# Substitutions in a minibinder against a bacterial PIN domain-containing protein

The target is a PIN domain-containing protein from bacteria.

Target sequence: MGEKTKVVIDTNVIVSAFGWGGKPADVIRLITSGKILNFTSSEMFTELKKVVGYPRLAFSETSQAEIMEIIFNASSIVDIHESVNIIDDDAEDNKILECAISAGAEFVISGDKHLLTLKSFEGIKIVTPEDFIETWSLKK

Starting binder sequence: SRRAFIEAFLRMPDGDLDSDRALMIELVRRALRSGLDEQILRFLFGYFRDRGQLERFESKLERVIRERQ

The predicted pose of the binder on its target:
Amino acid sequence: MGEKTKVVIDTNVIVSAFGWGGKPADVIRLITSGKILNFTSSEMFTELKKVVGYPRLAFSETSQAEIMEIIFNASSIVDIHESVNIIDDDAEDNKILECAISAGAEFVISGDKHLLTLKSFEGIKIVTPEDFIETWSLKK
Amino acid sequence: SRRAFIEAFLRMPDGDLDSDRALMIELVRRALRSGLDEQILRFLFGYFRDRGQLERFESKLERVIRERQ
């Protein structure tokens, strides 16, 4: 059993990391370097496909494939066994919580106000990329 | 690298049943070419379960494995 921190990151954190960098990119670097363990699901990865293809984001086909490959290689797919319906207006946020429960994640990393308003869910802490990086730095 | 699988998945239309069936076969064949990559298989099981097609996926996977023997 690993002792590394288990996380789930939302799709918009991934997009922010590859689109403009900042603290979201710092989170991605922790994931790709193996310092923290990221988990995803087939539903979340399929959502990532849709979002990286949005015309307004202007990712080239090559960049879309690169983003998807990086996340696929750096994450573990979990099997979802429970339904969660806490956030009525955002089925994608409920999918994030389902994944986090199934993975036994310690953190959900998101900028979404609906998730952040919960502060925690079943022992899982819900934090921004900025707060996660600050917490990570203090532990080191 | 898992890149060829990712590129096939990216090209996949949201779609009709005939497109899904052809894509299912192609995704299964790519998974086998990667040496039965556990992560690709875990993704595909979840993907087709979510669409109510897990039995069809399992049947096609079995057939493709048999063809390689």

All structures and binding outcomes here are a computer model's predictions, not measurements.

Step 1. I6K, in the binder's first helix, is predicted to bind far worse than the starting design. The isoleucine rests against target F45, A65, M68, E69 and F72, a mostly hydrophobic patch, and with lysine the model cannot place the binder reliably. Burying a charge there is probably costly. The starting design remains the baseline.

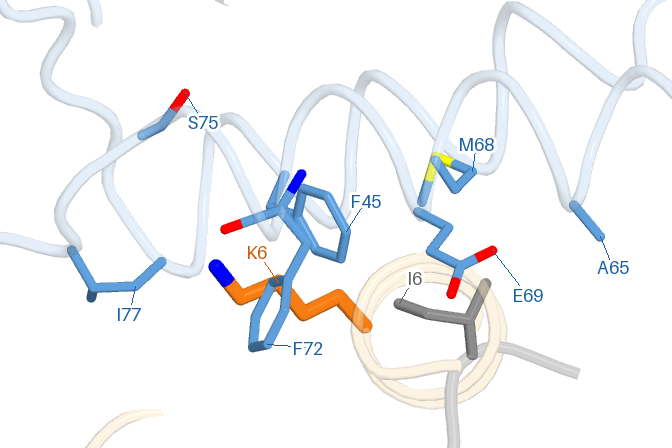
I6K overlaid on the baseline pose, with the old side chain in gray, the new one in orange, and target F45, A65, M68, E69, F72, S75 and I77 in blue. Dashes in these pictures mark polar contacts in a single prediction; the text goes by what most predictions agree on, which may be fewer bonds.

Step 2. The loop substitution D14N leaves predicted binding about the same. The aspartate only grazes target K50, whereas asparagine hydrogen bonds to target K49. Meanwhile, binder F9 loses its backbone hydrogen bond to that same K49, so gain and loss may cancel. The baseline keeps D14.

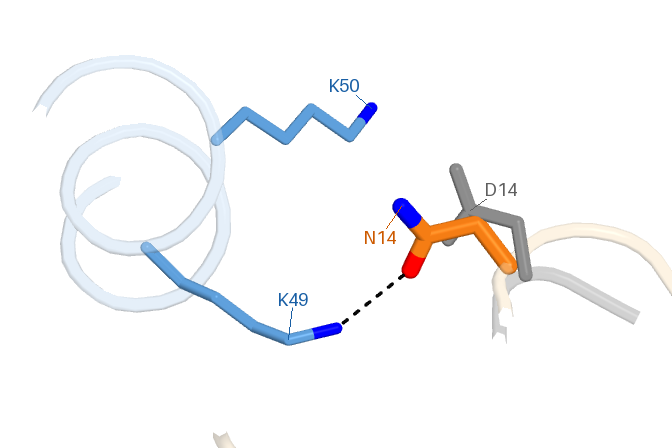
D14N beside target K49 and K50.

Step 3. R3H and E7W in helix 1, with Q39T in helix 3, make a far poorer predicted binder. In the baseline, R3 forms a salt bridge with target E69, E7 brushes target A65, and Q39 hydrogen bonds to the target backbone at F72, S75 and I77. The variant has no dependable pose and is dropped. Mostly neutral histidine and short threonine may fail to replace those bonds, but the three effects cannot be separated.

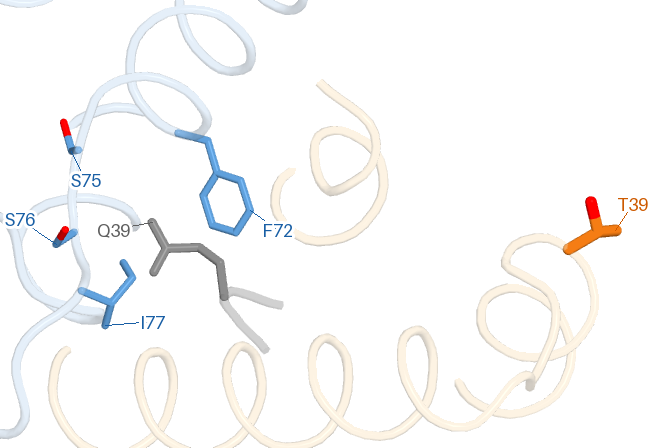
Q39T overlaid on the baseline pose, with target F72, S75, S76 and I77.

Step 4. M12V in a loop, F45K in helix 3 and K60E in helix 4 are together predicted to stabilize the complex. Valine keeps the backbone hydrogen bond to target K49, though binder F9 loses its own. The new K45 only skims target D79, and E60 has no lasting target contact. These contacts do not explain the gain. All three substitutions enter the baseline.

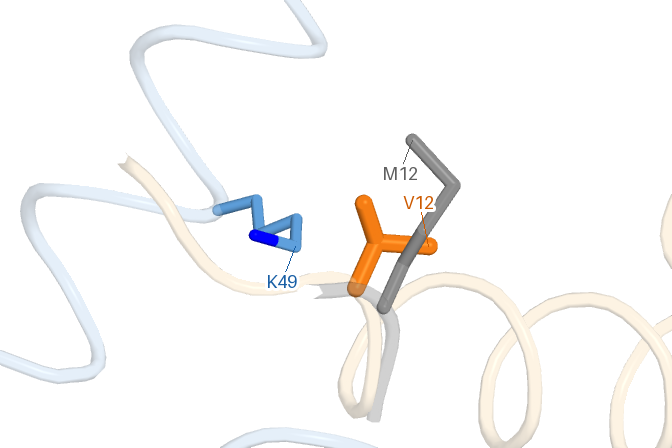
M12V next to target K49.

Step 5. With R2Q in helix 1 and Q39R and R49V in helix 3, the design is predicted to bind far worse. Binder position 2 stays against target F72 but loses its hydrogen bond to N73. Arginine 39 bonds to target F72 and N73, giving up the backbone of S75 and I77, and valine 49 cannot keep the salt bridge to target D79. Any of these polar losses could contribute, and the baseline stands.

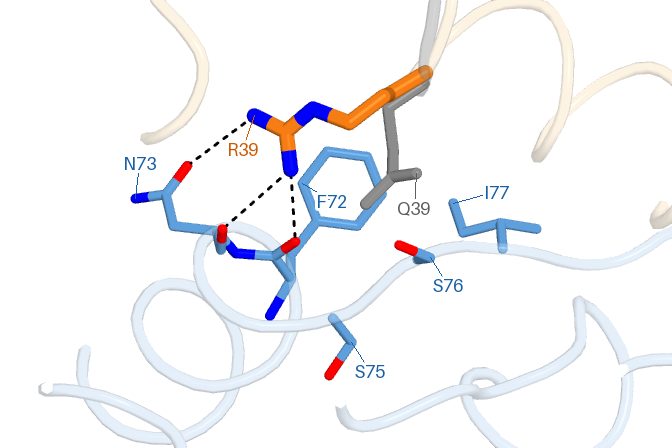
Q39R with target F72, N73, S75, S76 and I77.

Step 6. R2I and F9Y in helix 1, plus F43M in helix 3, make binding far less likely, by the model. In the baseline, F9 lies against target F45, T46, K49 and M68, and F43 against target S42, F45, F72 and I77. The variant cannot be positioned with confidence and is set aside. A hydroxyl added at 9, a ring removed at 43 and a hydrogen bond donor removed at 2 are all plausible causes.

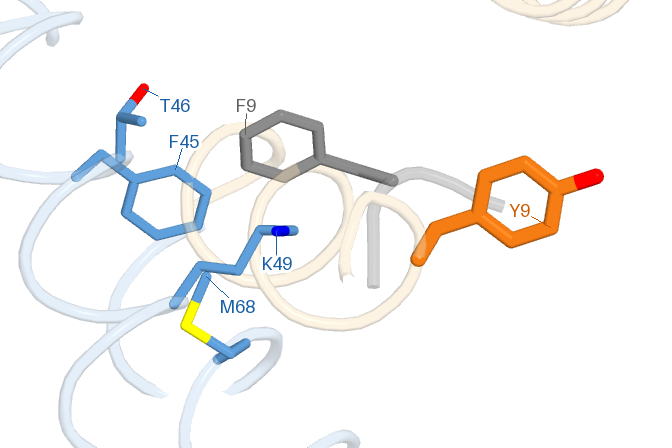
F9Y overlaid on the baseline pose, with target F45, T46, K49 and M68.

Step 7. L10K, in helix 1, makes little difference to predicted binding. Leucine touches target Q64 and A65. Lysine keeps both, reaches target M68 and forms a salt bridge with target E61. Its long carbon chain probably stands in for leucine, but the extra contacts bring no clear benefit, so L10 stays.

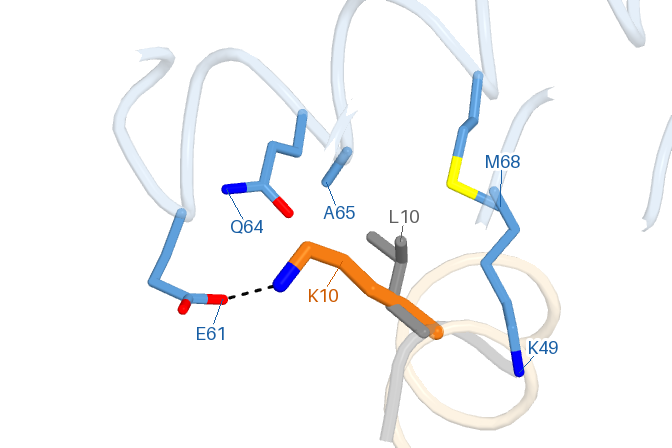
L10K among target K49, E61, Q64, A65 and M68.

Step 8. V28A, in helix 2, gives a better predicted binder. Neither side chain makes a stable contact with the target, so the effect seems indirect. Alanine favors helices more than valine does, and its smaller size may let the binder's helices settle differently. V28A joins the baseline.

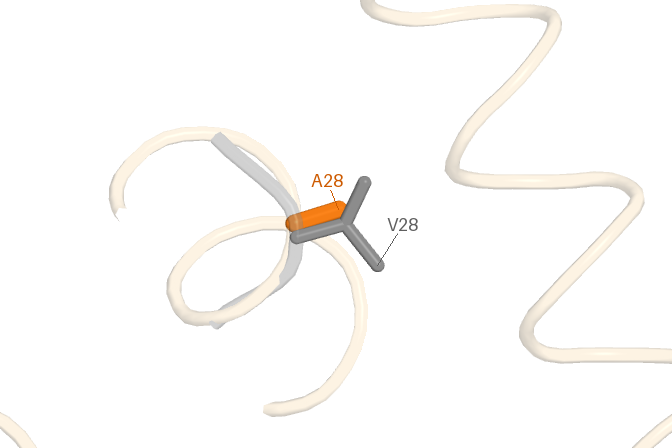
V28A, with no target residue near enough to show.

Step 9. The loop substitutions L17S and G35N, with R56E in helix 4, are predicted to bind better. None of these positions engages the target steadily before or after, and binder I6 loses its contact with target E69. The contacts offer no clear reason for the improvement, and no single substitution can be credited. All three are carried forward.

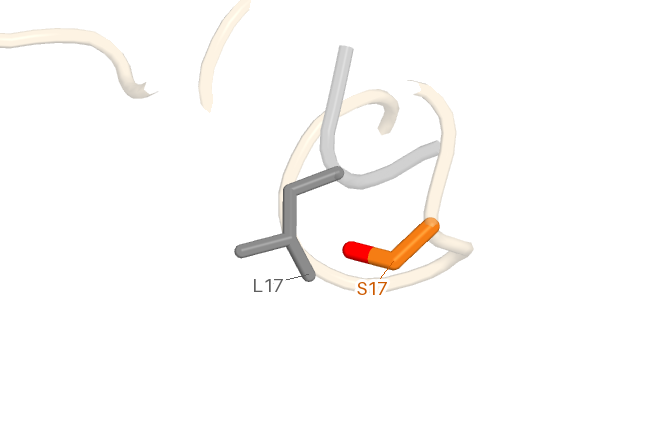
L17S, with no target residue within drawing distance.

Step 10. With L41Y in helix 3, predicted binding is essentially unchanged. Although this helix forms part of the interface, neither leucine nor tyrosine here holds a target contact, which may be why the larger ring is tolerated. The baseline keeps leucine.

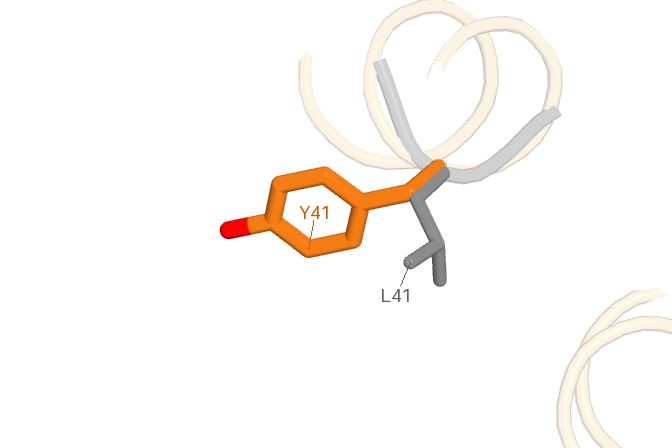
L41Y, with no target residue close enough to appear.

Step 11. Q39V, F43L and R49Q, all in helix 3, are predicted to destabilize the complex greatly. Valine still touches target F72 and I77, but its side chain cannot hydrogen bond to the target backbone. Leucine stays on target S42, F45 and F72 without the backbone bond to S42, and glutamine loses the salt bridge to target D79. Binder F9 also slips off target T46. Packing alone seems unable to replace the polar links, and the set is rejected.

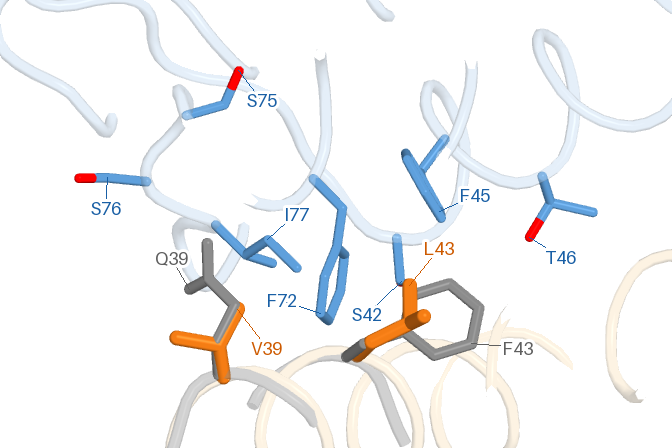
F43L and Q39V with target S42, F45, T46, F72, S75, S76 and I77.

Step 12. L23A, in helix 2, is about as likely to bind as the baseline, by the model. Neither residue has a persistent target contact, so trimming the side chain apparently takes nothing from the interface. The substitution is not kept.

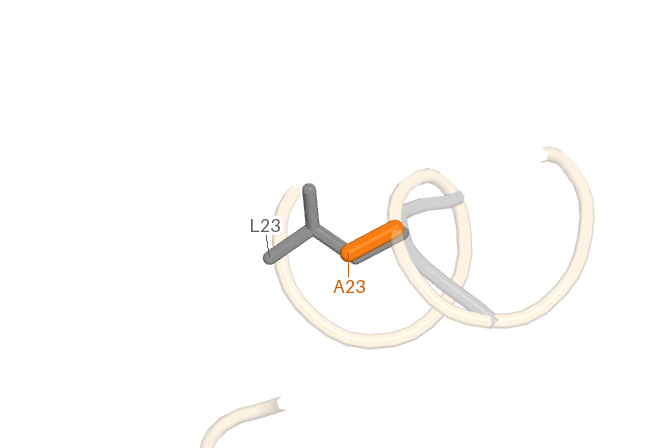
L23A, with no target residue near enough to draw.

Step 13. Combining R2N and L10F in helix 1 with Q39L in helix 3 yields a far poorer predicted binder. Asparagine preserves the contacts with target F72 and N73, while phenylalanine trades target A65 for K49. Leucine touches target F72 and I77 but loses glutamine's backbone bonds, a plausible though unproven cause. Elsewhere, binder R42 gains a bond to the backbone of target I77, while binder R3, F9 and D14 lose contact with target A65, M68 and K50, respectively. The baseline holds.

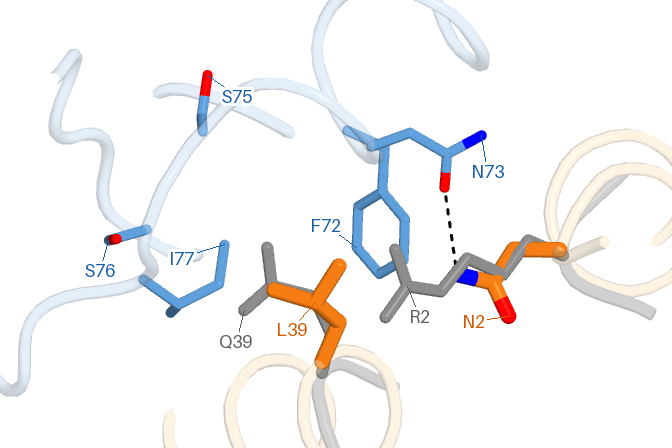
Q39L and R2N with target F72, N73, S75, S76 and I77.

Step 14. F9N in helix 1, P13R in the following loop and R49Y in helix 3 are predicted to bind far worse. The model finds no trustworthy arrangement for this complex. Asparagine removes the ring that lies on target F45 and M68, and tyrosine removes the charge that pairs with target D79. The proline hardly meets target K49 but may shape the loop. Any of the three could be responsible, and none is retained.

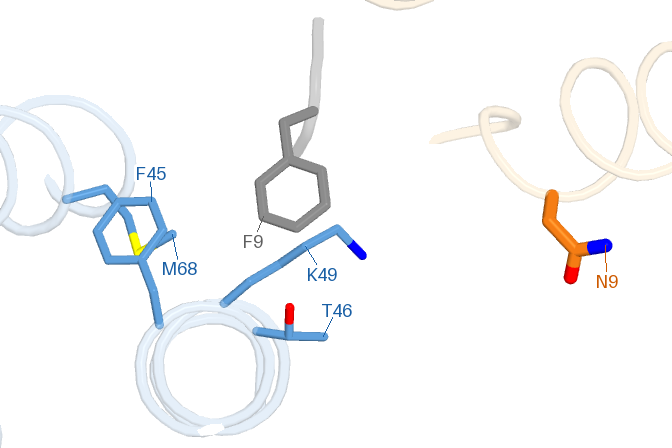
F9N overlaid on the baseline pose, with target F45, T46, K49 and M68.

Step 15. F48L, in helix 3, is predicted to destabilize the complex severely. Neither residue contacts the target consistently, and a new contact between binder Y47 and target T46 does not explain the drop. The phenylalanine may support the fold that positions helix 3, and it stays in the baseline.

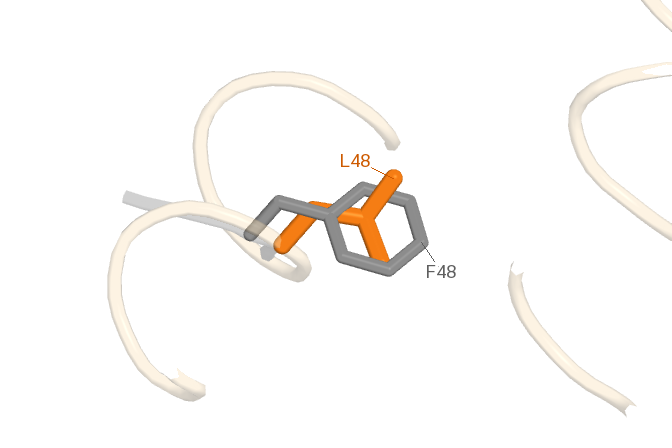
F48L, with no target residue close enough to show.

Step 16. L10E, in helix 1, makes the design far less likely to bind, by the model. Glutamate keeps target A65 but loses Q64. Binder R3 and F9 lose contact with target A65 and M68, respectively, and binder Y47 loses its backbone bond to target S42. New contacts from binder I6 to target E69 and binder R42 to target I77 do not compensate. Since lysine is tolerated here and pairs with target E61, a negative charge near that glutamate may be the problem. L10 is retained.

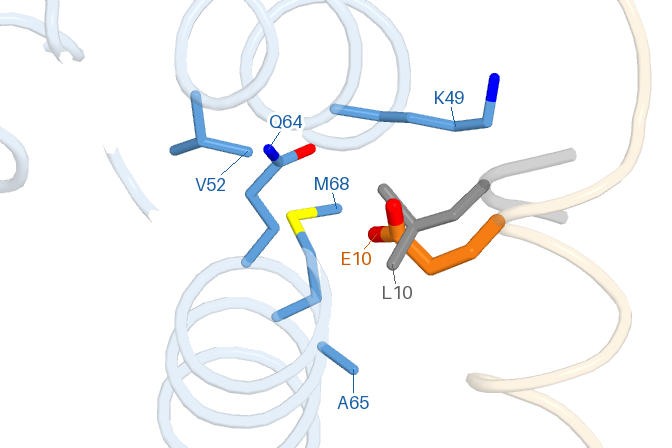
L10E with target K49, V52, Q64, A65 and M68.

The best design overall is the baseline from step 9, carrying M12V, L17S, V28A, G35N, F45K, R56E and K60E. It is predicted to bind far better than the start, and its interface is modelled with confidence.

Final binder sequence: SRRAFIEAFLRVPDGDSDSDRALMIELARRALRSNLDEQILRFLKGYFRDRGQLEEFESELERVIRERQ

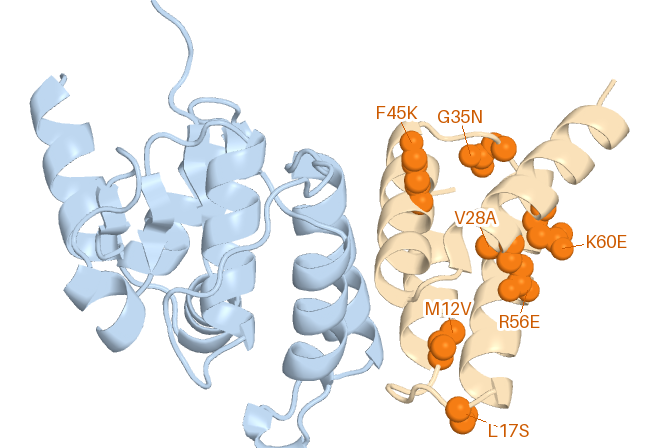
The whole final complex, with the target in pale blue, the binder in pale orange and the side chains that differ from the start as orange spheres.

The predictions favor a binder that covers the target's hydrophobic patch around F45, M68 and F72 with nonpolar side chains, here I6, F9 and F43. Polar links surround that core: binder Q39 to the target backbone at F72, S75 and I77, and binder R2, R3 and R49 to target N73, E69 and D79, respectively. Every variant that replaces Q39 or R49 is a far poorer predicted binder, which argues for glutamine and a positive charge at those positions. Of all these binder residues, however, only I6 is tested alone.

At binder position 10, the model accepts leucine or lysine. It disfavors glutamate there, lysine at 6, and leucine in place of F48, even though F48 has no steady target contact. The predicted gains come from substitutions at the edge of the interface or away from it, including alanine at 28, with the hydrophobic core and its polar links left in place.